The target is an RNA-binding S4 domain-containing protein from Hyphomicrobiales, and the sequence used may represent only one domain of it. The site is a surface of strands and loops, where a patch rich in valine lies beside charged and polar side chains. The binder is an antibody Fv, and residues are numbered sequentially along each chain rather than by an antibody convention. Every structure and outcome here is computed, and none has been confirmed by experiment.

Target sequence: MPGTPPPPAGAEPARQRLDKWLWFTRVVKTRSLAARLVTEGHVRVNSVRVETASKAVKPGDVVTVALERHVRVLKVLAGGERRGPAPEAQTLYEDLAPRPSPSAGADAESDADEADG

Starting design: VH: QVQLQQSGSELVRPGASVKLSCKASGYTFTSQWMHWVKQRPGQGLEWIGTIFPGDGSTYYDEKFKNKATLTVDTSSSTAFMQLSSLTSEDSAVYFCTRELIYGRKFYGFAYWGQGTLVTVSA VL: QAVVTQESALTTSPGETVTLTCRSSTGAITKSNSVNWVQEKPDHFFTGLIGDMNNRVPGVPARFSGSLIGHKAALTITGAQTEDESVYFCALIDDKDRVFGGGTKLTVL

Predicted starting complex, target first:
């Protein structure tokens, strides 16, 4: 069972802080790295650069993340309630620029620009 | 060696439609935004819209959302813009331009096609 | 939608430093805005120079730099060369659209 219940049907679209969303989706390994990506200007929402880590995203937004070796382009499907396992994280977004991954359904965090990068 | 090769000049009648093409090479077509820009003589540049070739998501300037339609064919690495209901105001040179997103940075409109002249003449 | 204003023309000489500016009608340009700079040479030959205020496109000569000066975006050419004679456009990215300035014709004499 998922650890986080889905929002009620018919509710207003949930808004979620961009830094939490990037962390919950496993784009990055830690929330502080997510915040740093945003504040350093590596993230766009709907083609507009965002430098405020608390900026809200909502379903339908398109998030572009410029990483060291990759570009992630994700359509927001939902906000998350926690950083769950990869299958749960993948329910939060549609990957608009999927890359051939090396045979494993690898965690998106393995491609993220983390602290050593 | 990024190249954006645009289709040739078009001479068209008012009321017709035209479909312009922009064939991309030298990079992964599905991983970067493609933009379209209009330039009329003596008028600066006008941004028309953008498309993400990976999924076909589009955003348009309000003035163009009922004029231009952006599409892609990923198998041929080609972006298209269809202009409909042409008038003399649509006579212009139209450019495709590709964003560059690399090394954690956004470089904006880094690479440009050579332009396609569209002339709308009765 | 913002109106983006640039100097219509500037003249410089080889070896001089020249600064082109880009201003928004709706308020100050800040470090939170994305500003792109492009160069147009004769017969519609466009190349990108700068993205996101100050990210120089790979291969663009180091004499080109982008910055924020006061409330305006700026393109500075340090040690202008005769081949820098061109029209330069800025593009300001706002919440909805990309808006180009009217372009600055730079003459290098």
């Amino acid at each position: 069972m998922p650890g986080t219940p889905p929002p009620p049907a018919g509710a207003e679209p949930a808004r979620q802080r961009l830094d939490k969303w990037l962390w919950f989706t496993r784009v990055v390994k830690t929330r502080s790295l997510a915040a740093r990506l945003v504040t350093e200007g590596h993230v766009r929402v709907n083609s507009v650069r965002v430098e405020t880590a608390s900026k809200a995203v909502k379903p339908g937004d398109v998030v572009t993340v410029a990483l060291e070796r990759h570009v992630r382009v994700l359509k927001v499907l939902a906000g998350g309630e926690r950083r769950g396992p990869a299958p749960e994280a993948q329910t939060l977004y549609e990957d608009l620029a999927p890359r051939p991954s090396p045979s494993a359904g690898a965690d998106a965090e393995s491609d993220a620009d983390e602290a050593d990068g | 060696q990024v190249q954006l090769q645009q289709s040739g000049s078009e001479l068209v009648r008012p009321g017709a439609s035209v479909k312009l093409s922009c064939k991309a090479s030298g990079y992964t077509f599905t991983s970067q935004w493609m933009h379209w820009v209009k330039q009329r003589p003596g008028q600066g540049l006008e941004w028309i819209g953008t498309i993400f070739p990976g999924d076909g998501s589009t955003y348009y300037d309000e003035k163009f959302k009922n004029k231009a339609t952006l599409t892609v064919d990923t198998s041929s690495s080609t972006a298209f813009m269809q202009l409909s209901s042409l008038t003399s105001e649509d006579s212009a040179v139209y450019f495709c331009t590709r964003e560059l997103i690399y090394g954690r940075k956004f470089y904006g409109f880094a690479y440009w096609g050579q332009g396609t002249l569209v002339t709308v003449s009765a | 939608q913002a109106v983006v204003t640039q100097e219509s023309a500037l003249t410089t000489s080889p070896g001089e430093t020249v600064t082109l500016t880009c201003r928004s009608s709706t308020g100050a340009i800040t470090k939170s805005n994305s500003v792109n700079w492009v160069q147009e040479k004769p017969d519609h030959f466009f190349t990108g120079l700068i993205g996101d205020m100050n990210n120089r496109v790979p291969g663009v000569p180091a004499r080109f730099s982008g910055s924020l000066i006061g409330h305006k975006a700026a393109l500075t050419i340090t040690g202008a060369q005769t081949e820098d004679e061109s029209v330069y456009f800025c593009a300001l990215i706002d919440d909805k659209d990309r808006v180009f300035g009217g372009g600055t014709k730079l003459t290098v004499l």

In the starting model, heavy CDR-H3 lies across the site. Heavy Arg104 and Phe106 meet the target around His42, heavy Ile101 rests on Ala66 and Val71, and heavy Glu99 forms a salt bridge with Arg44. CDR-H2 reaches the target's Asn46, Val73 and Leu96, while the light chain gathers around its Arg49. This design serves as the current lead until a variant improves on it.

The first round combines heavy Arg104Thr, light Ser34Arg and light Asp95Asn, and the predicted verdict is severely detrimental. Heavy Arg104 forms a salt bridge with the target's Glu68, packs against His42 and Leu67, and hydrogen bonds to both through the backbone. Threonine has neither the charge nor the reach of arginine. Light Ser34 and Asp95 only graze the target's Arg49 and Val48, though an arginine at 34 could repel Arg49. The variant cannot be placed reliably, and no single edit can be blamed. The starting design stays.

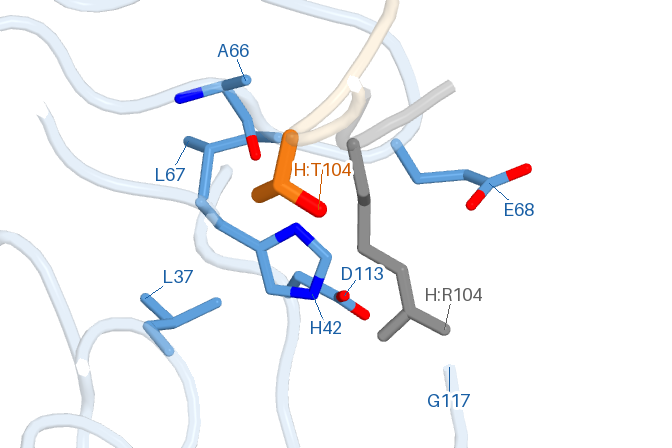
Heavy Arg104Thr laid onto the earlier pose near the target's His42, Leu67 and Glu68, with the old side chain gray, the new one orange and target residues blue. In every panel, a dashed line is a polar contact in that particular model; some don't hold up in repeat predictions, and the text doesn't count them.

With heavy Ser31Arg, Thr50Asp and Phe106Tyr together, the variant is predicted to associate less readily than the current lead. Heavy Phe106 in CDR-H3 lies against the target's His42, Val43, Arg44, Thr64 and Ala66, whereas heavy Ser31 and Thr50 merely brush Val71 and Ser47. An added hydroxyl on that ring, or a new charge at either of the other positions, might be hard to accommodate. With no dependable pose the cause remains open, and the edits are dropped.

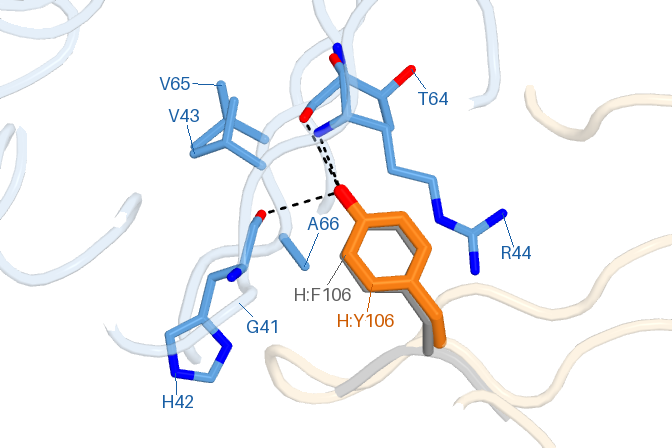
Heavy Phe106Tyr beside the target's His42, Val43, Arg44, Thr64 and Ala66.

Against this target, heavy Gln32Glu makes for a better predicted binder. The glutamine in CDR-H1 just reaches the target's Val71, and the glutamate holds no steady contact at all. The gain appears elsewhere, as light Asp52 picks up a salt bridge with the target's Arg44. Extra negative charge may suit a site with exposed arginines, but the edited residue's own contacts do not explain the result. This variant becomes the current lead.

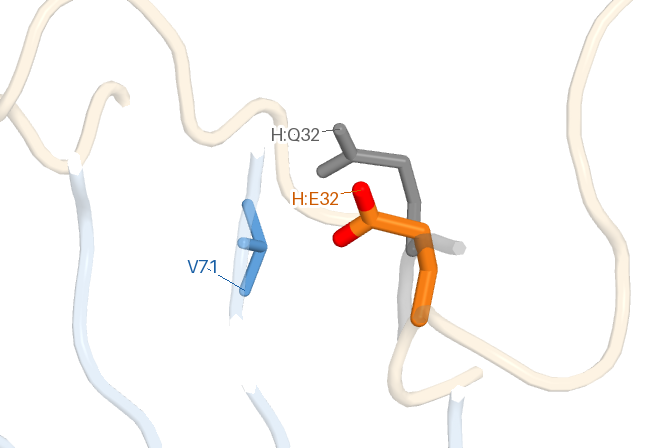
Heavy Gln32Glu with the target's Val71.

Heavy Ser57Asp yields a binder expected to grip the target less firmly than the current lead. The serine in CDR-H2 sits at the edge of the target's Val62. Aspartate skims both Val62 and Lys75 without forming a salt bridge to the lysine. It may therefore pay for bringing a charge near a hydrophobic side chain and recover little in return. Serine is kept.

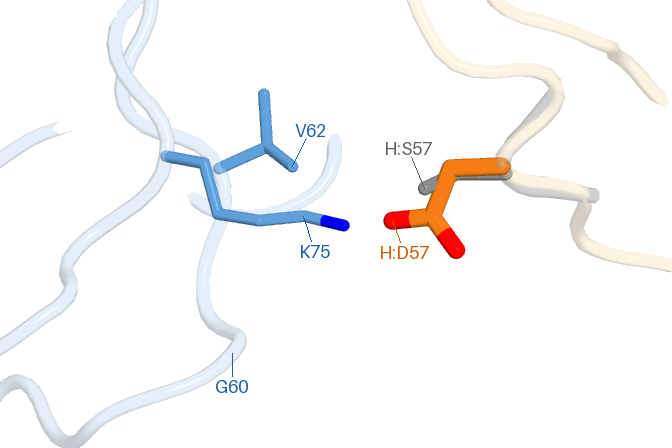
Heavy Ser57Asp near the target's Gly60, Val62 and Lys75.

With heavy Trp33Leu included, the binder is predicted to fall far behind the current lead. The tryptophan in CDR-H1 packs against the target's Ser47 and Val62, and the leucine variant finds no convincing pose. Leucine is hydrophobic too, but it probably cannot cover the same surface as the broad, flat indole. Tryptophan stays.

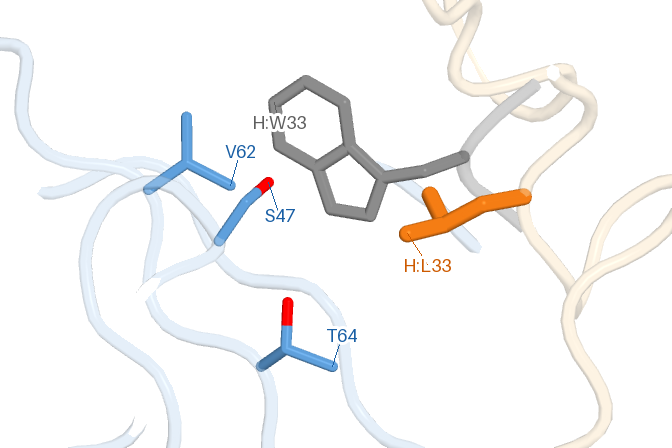
Heavy Trp33Leu facing the target's Ser47, Val62 and Thr64.

Against the current lead, the variant carrying heavy Ser31Lys, heavy Phe106Asn and light Asp95Ile loses heavily on predicted affinity. Heavy Ser31 and light Asp95 are peripheral, the former near the target's Val73 and Ala97 and the latter near Val48. Heavy Phe106 packs against His42, Arg44, Thr64 and Ala66, which a small polar asparagine would struggle to cover. That makes it the likeliest culprit, though the edits are not separated and the variant's placement is uncertain. None is carried forward.

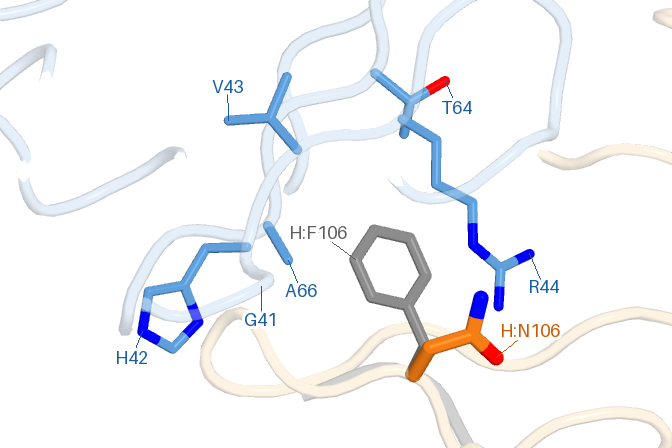
Heavy Phe106Asn laid onto the earlier pose beside the target's His42, Arg44, Thr64 and Ala66.

The next round tests heavy Glu99Trp, and the computed verdict is strongly detrimental. The glutamate at the base of CDR-H3 forms a salt bridge with the target's Arg44. Tryptophan removes the charge and adds considerable bulk, and either change could explain why no reliable pose emerges. The current lead stands.

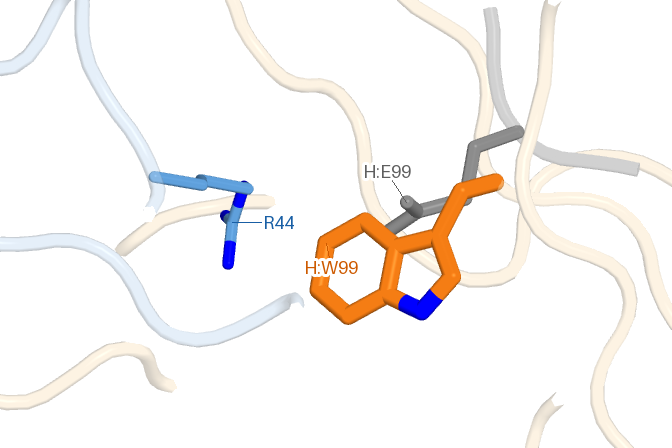
Heavy Glu99Trp with the target's Arg44.

The heavy Thr30Ser variant is predicted to associate about as readily as the current lead. Both residues make only glancing contact from CDR-H1 with the target's Leu96, so the threonine's methyl group seems to contribute little. Threonine is retained.

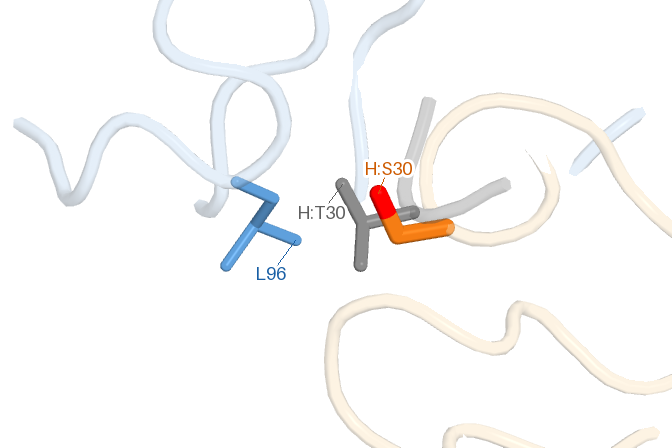
Heavy Thr30Ser near the target's Leu96.

Taken together, heavy Ile101Ser, light Ser34Leu and light Asp95Ser make for a much worse predicted binder. Heavy Ile101 supplies hydrophobic packing against the target's Ala66 and Val71, which serine is too small and polar to replace. Light Ser34 lies at the fringe of Arg44 and Arg49, where leucine might crowd the arginines, and light Asp95 only grazes Val48. The variant has no trustworthy pose to distinguish these explanations, and it is set aside.

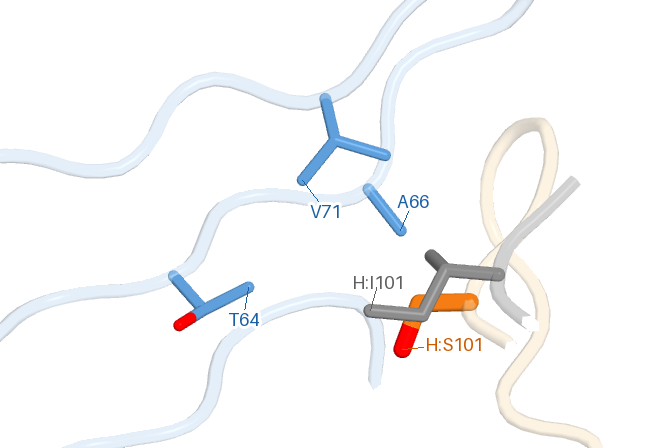
Heavy Ile101Ser laid onto the earlier pose near the target's Thr64, Ala66 and Val71.

Heavy Lys105Arg yields a binder expected to hold the target about as firmly as the current lead. Although it sits between two closely engaged CDR-H3 residues, this position hardly meets the target, brushing Ala66 with either side chain. Exchanging one long positive residue for another appears to matter little, and lysine remains.

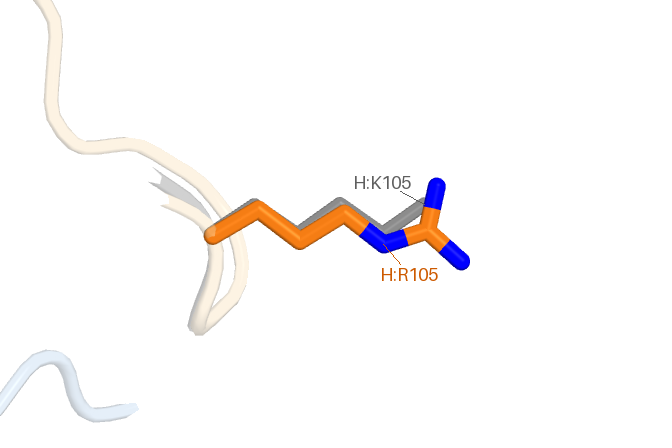
Heavy Lys105Arg, with no target residue close enough to be drawn.

Carrying heavy Trp33Tyr, the binder is predicted to underperform the current lead by a wide margin. The tryptophan's packing on the target's Ser47 and Val62 again gives way to an unresolved pose. Since tyrosine and leucine both fall short, neither an aromatic ring nor hydrophobicity seems sufficient, and the size and shape of the indole probably matter. The edit is dropped.

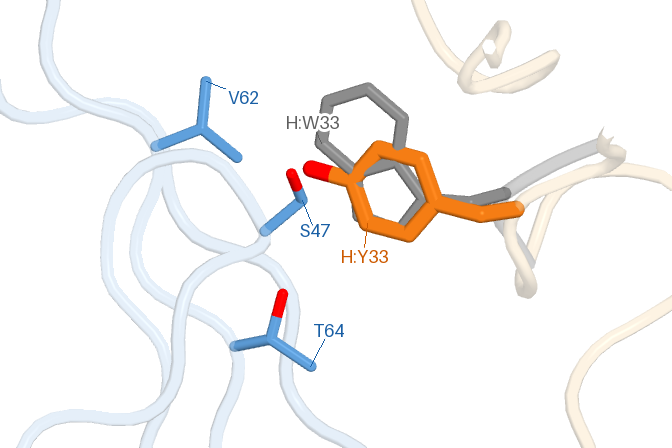
Heavy Trp33Tyr facing the target's Ser47, Val62 and Thr64.

Against the current lead, the heavy Phe52Val variant wins on predicted affinity. The phenylalanine in CDR-H2 packs against the target's Val73 and Leu96, while valine keeps only a faint contact with Leu96. The contacts do not account for the improvement, although a smaller side chain might let the neighbouring loops settle differently. This variant becomes the current lead.

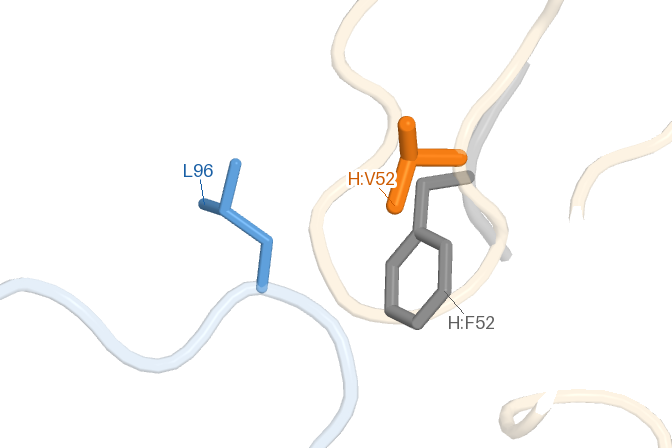
Heavy Phe52Val near the target's Leu96, with the old binder laid onto the new pose.

The following round tries light Asp52Pro, and the predicted effect is highly detrimental. This aspartate in CDR-L2 forms salt bridges with the target's Arg44 and Arg49. Proline retains only a slight touch on Arg49, and the binder shifts on the target. Losing the countercharge to both arginines is a likely cause, though proline may also distort the loop. Aspartate is kept.

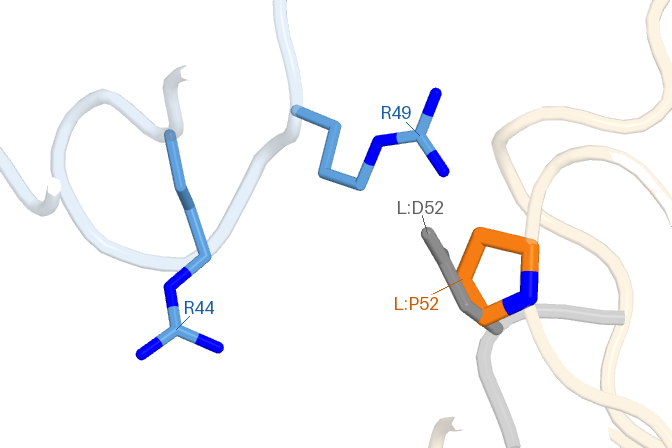
Light Asp52Pro with the target's Arg44 and Arg49.

Combining heavy Ser31Lys, Glu99Asp and Gly108Asn gives a variant predicted to associate more readily than the current lead. Heavy Lys31 packs against the target's Val71, which serine only grazed. Heavy Glu99 has by now drifted to the margin of Arg44, and the shorter aspartate restores the salt bridge. Heavy Asn108 comes lightly against Arg44 and Ser47, where glycine had no steady contact.

The wider interface adjusts as well. Heavy Thr30 gains packing on the target's Ala97 and heavy Phe106 on Arg49, while heavy Arg104 trades its backbone hydrogen bond with Leu67 for a bond to the backbone of Ala66. Heavy Ile101 loses its packing on Ala66, and light Lys31 its hydrogen bond to Arg49. No edit can take sole credit, but Ser31Lys, earlier part of a losing combination, is evidently tolerable in this company. All three pass into the current lead.

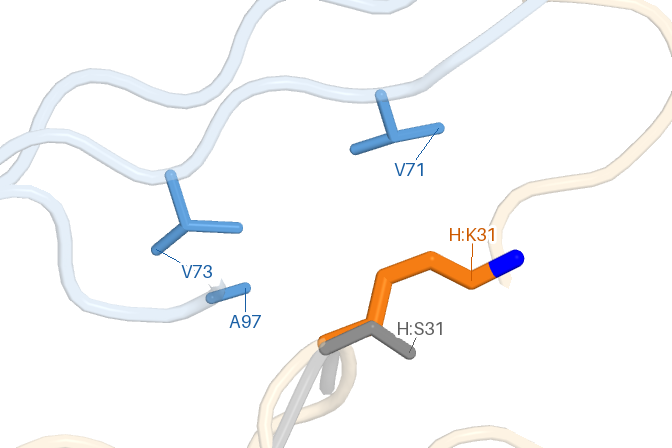
Heavy Ser31Lys near the target's Val71, Val73 and Ala97, with the old binder laid onto the new pose.

Against this target, heavy Val52Phe makes for a better predicted binder than the current lead. Where valine just reaches the target's Leu96, the restored ring packs against Val62, Val73 and Leu96. Heavy Glu32 gains a salt bridge with Arg44 as heavy Asp99 loses its own, and heavy Trp33 and Tyr59 gain hydrogen bonds to Asn46. An unfavorable approach between heavy Asp55 and the target's Glu94 disappears, as does the packing of heavy Thr30 on Ala97. Because this swap has helped in both directions, the preference at heavy 52 probably depends on the surrounding edits. Phenylalanine is carried forward.

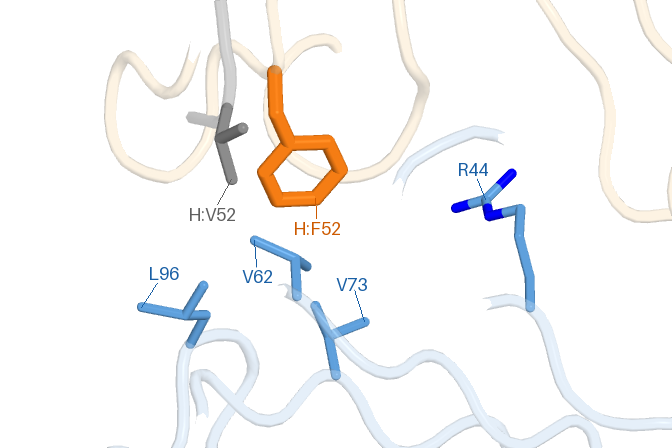
Heavy Val52Phe with the target's Arg44, Val62, Val73 and Leu96.

That variant is the best design overall, with a confidently modelled interface and far better predicted binding than the start. It differs from the starting design by heavy Ser31Lys, Gln32Glu, Glu99Asp and Gly108Asn, and its light chain is unchanged.

Final design: VH: QVQLQQSGSELVRPGASVKLSCKASGYTFTKEWMHWVKQRPGQGLEWIGTIFPGDGSTYYDEKFKNKATLTVDTSSSTAFMQLSSLTSEDSAVYFCTRDLIYGRKFYNFAYWGQGTLVTVSA VL: QAVVTQESALTTSPGETVTLTCRSSTGAITKSNSVNWVQEKPDHFFTGLIGDMNNRVPGVPARFSGSLIGHKAALTITGAQTEDESVYFCALIDDKDRVFGGGTKLTVL

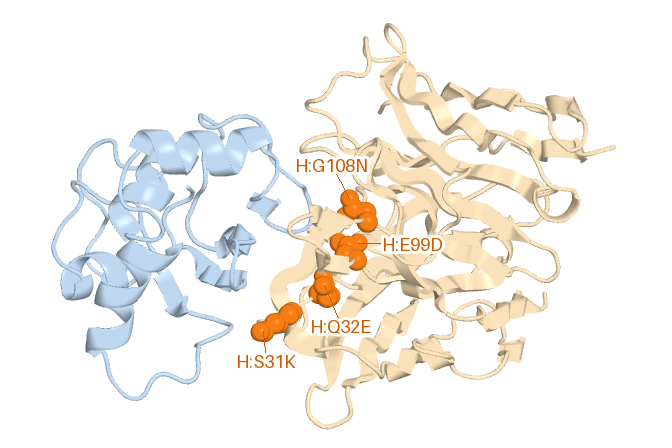
The final complex, with the target pale blue, the binder pale orange and the side chains that differ from the start as orange spheres.

The predictions favor a binder that meets the target's Arg44 and Arg49 with acidic side chains and covers the neighbouring strands with large nonpolar ones. In the final model, heavy Glu32 pairs with Arg44 and light Asp52 with Arg49. An acid also looks worth keeping at heavy 99, although the partner of Arg44 changes between models. Heavy 33 appears to need tryptophan against Asn46, Ser47 and Val62, and with the final edits in place, heavy 52 favors phenylalanine over Val62, Val73 and Leu96.

In CDR-H3, the models support a long positive side chain at heavy 104 for the target's Glu68, phenylalanine at 106 across His42, Arg44 and Thr64, and a hydrophobic residue at 101 against Val71. These positions were changed only in combinations, so that advice is less certain, as is the individual value of heavy Lys31 and Asn108. Heavy 30 and 105 tolerate the conservative swaps tried. The predictions argue against shrinking heavy Trp33, placing tryptophan at heavy 99 or proline at light 52, and adding an acid at heavy 57, where it finds no salt bridge.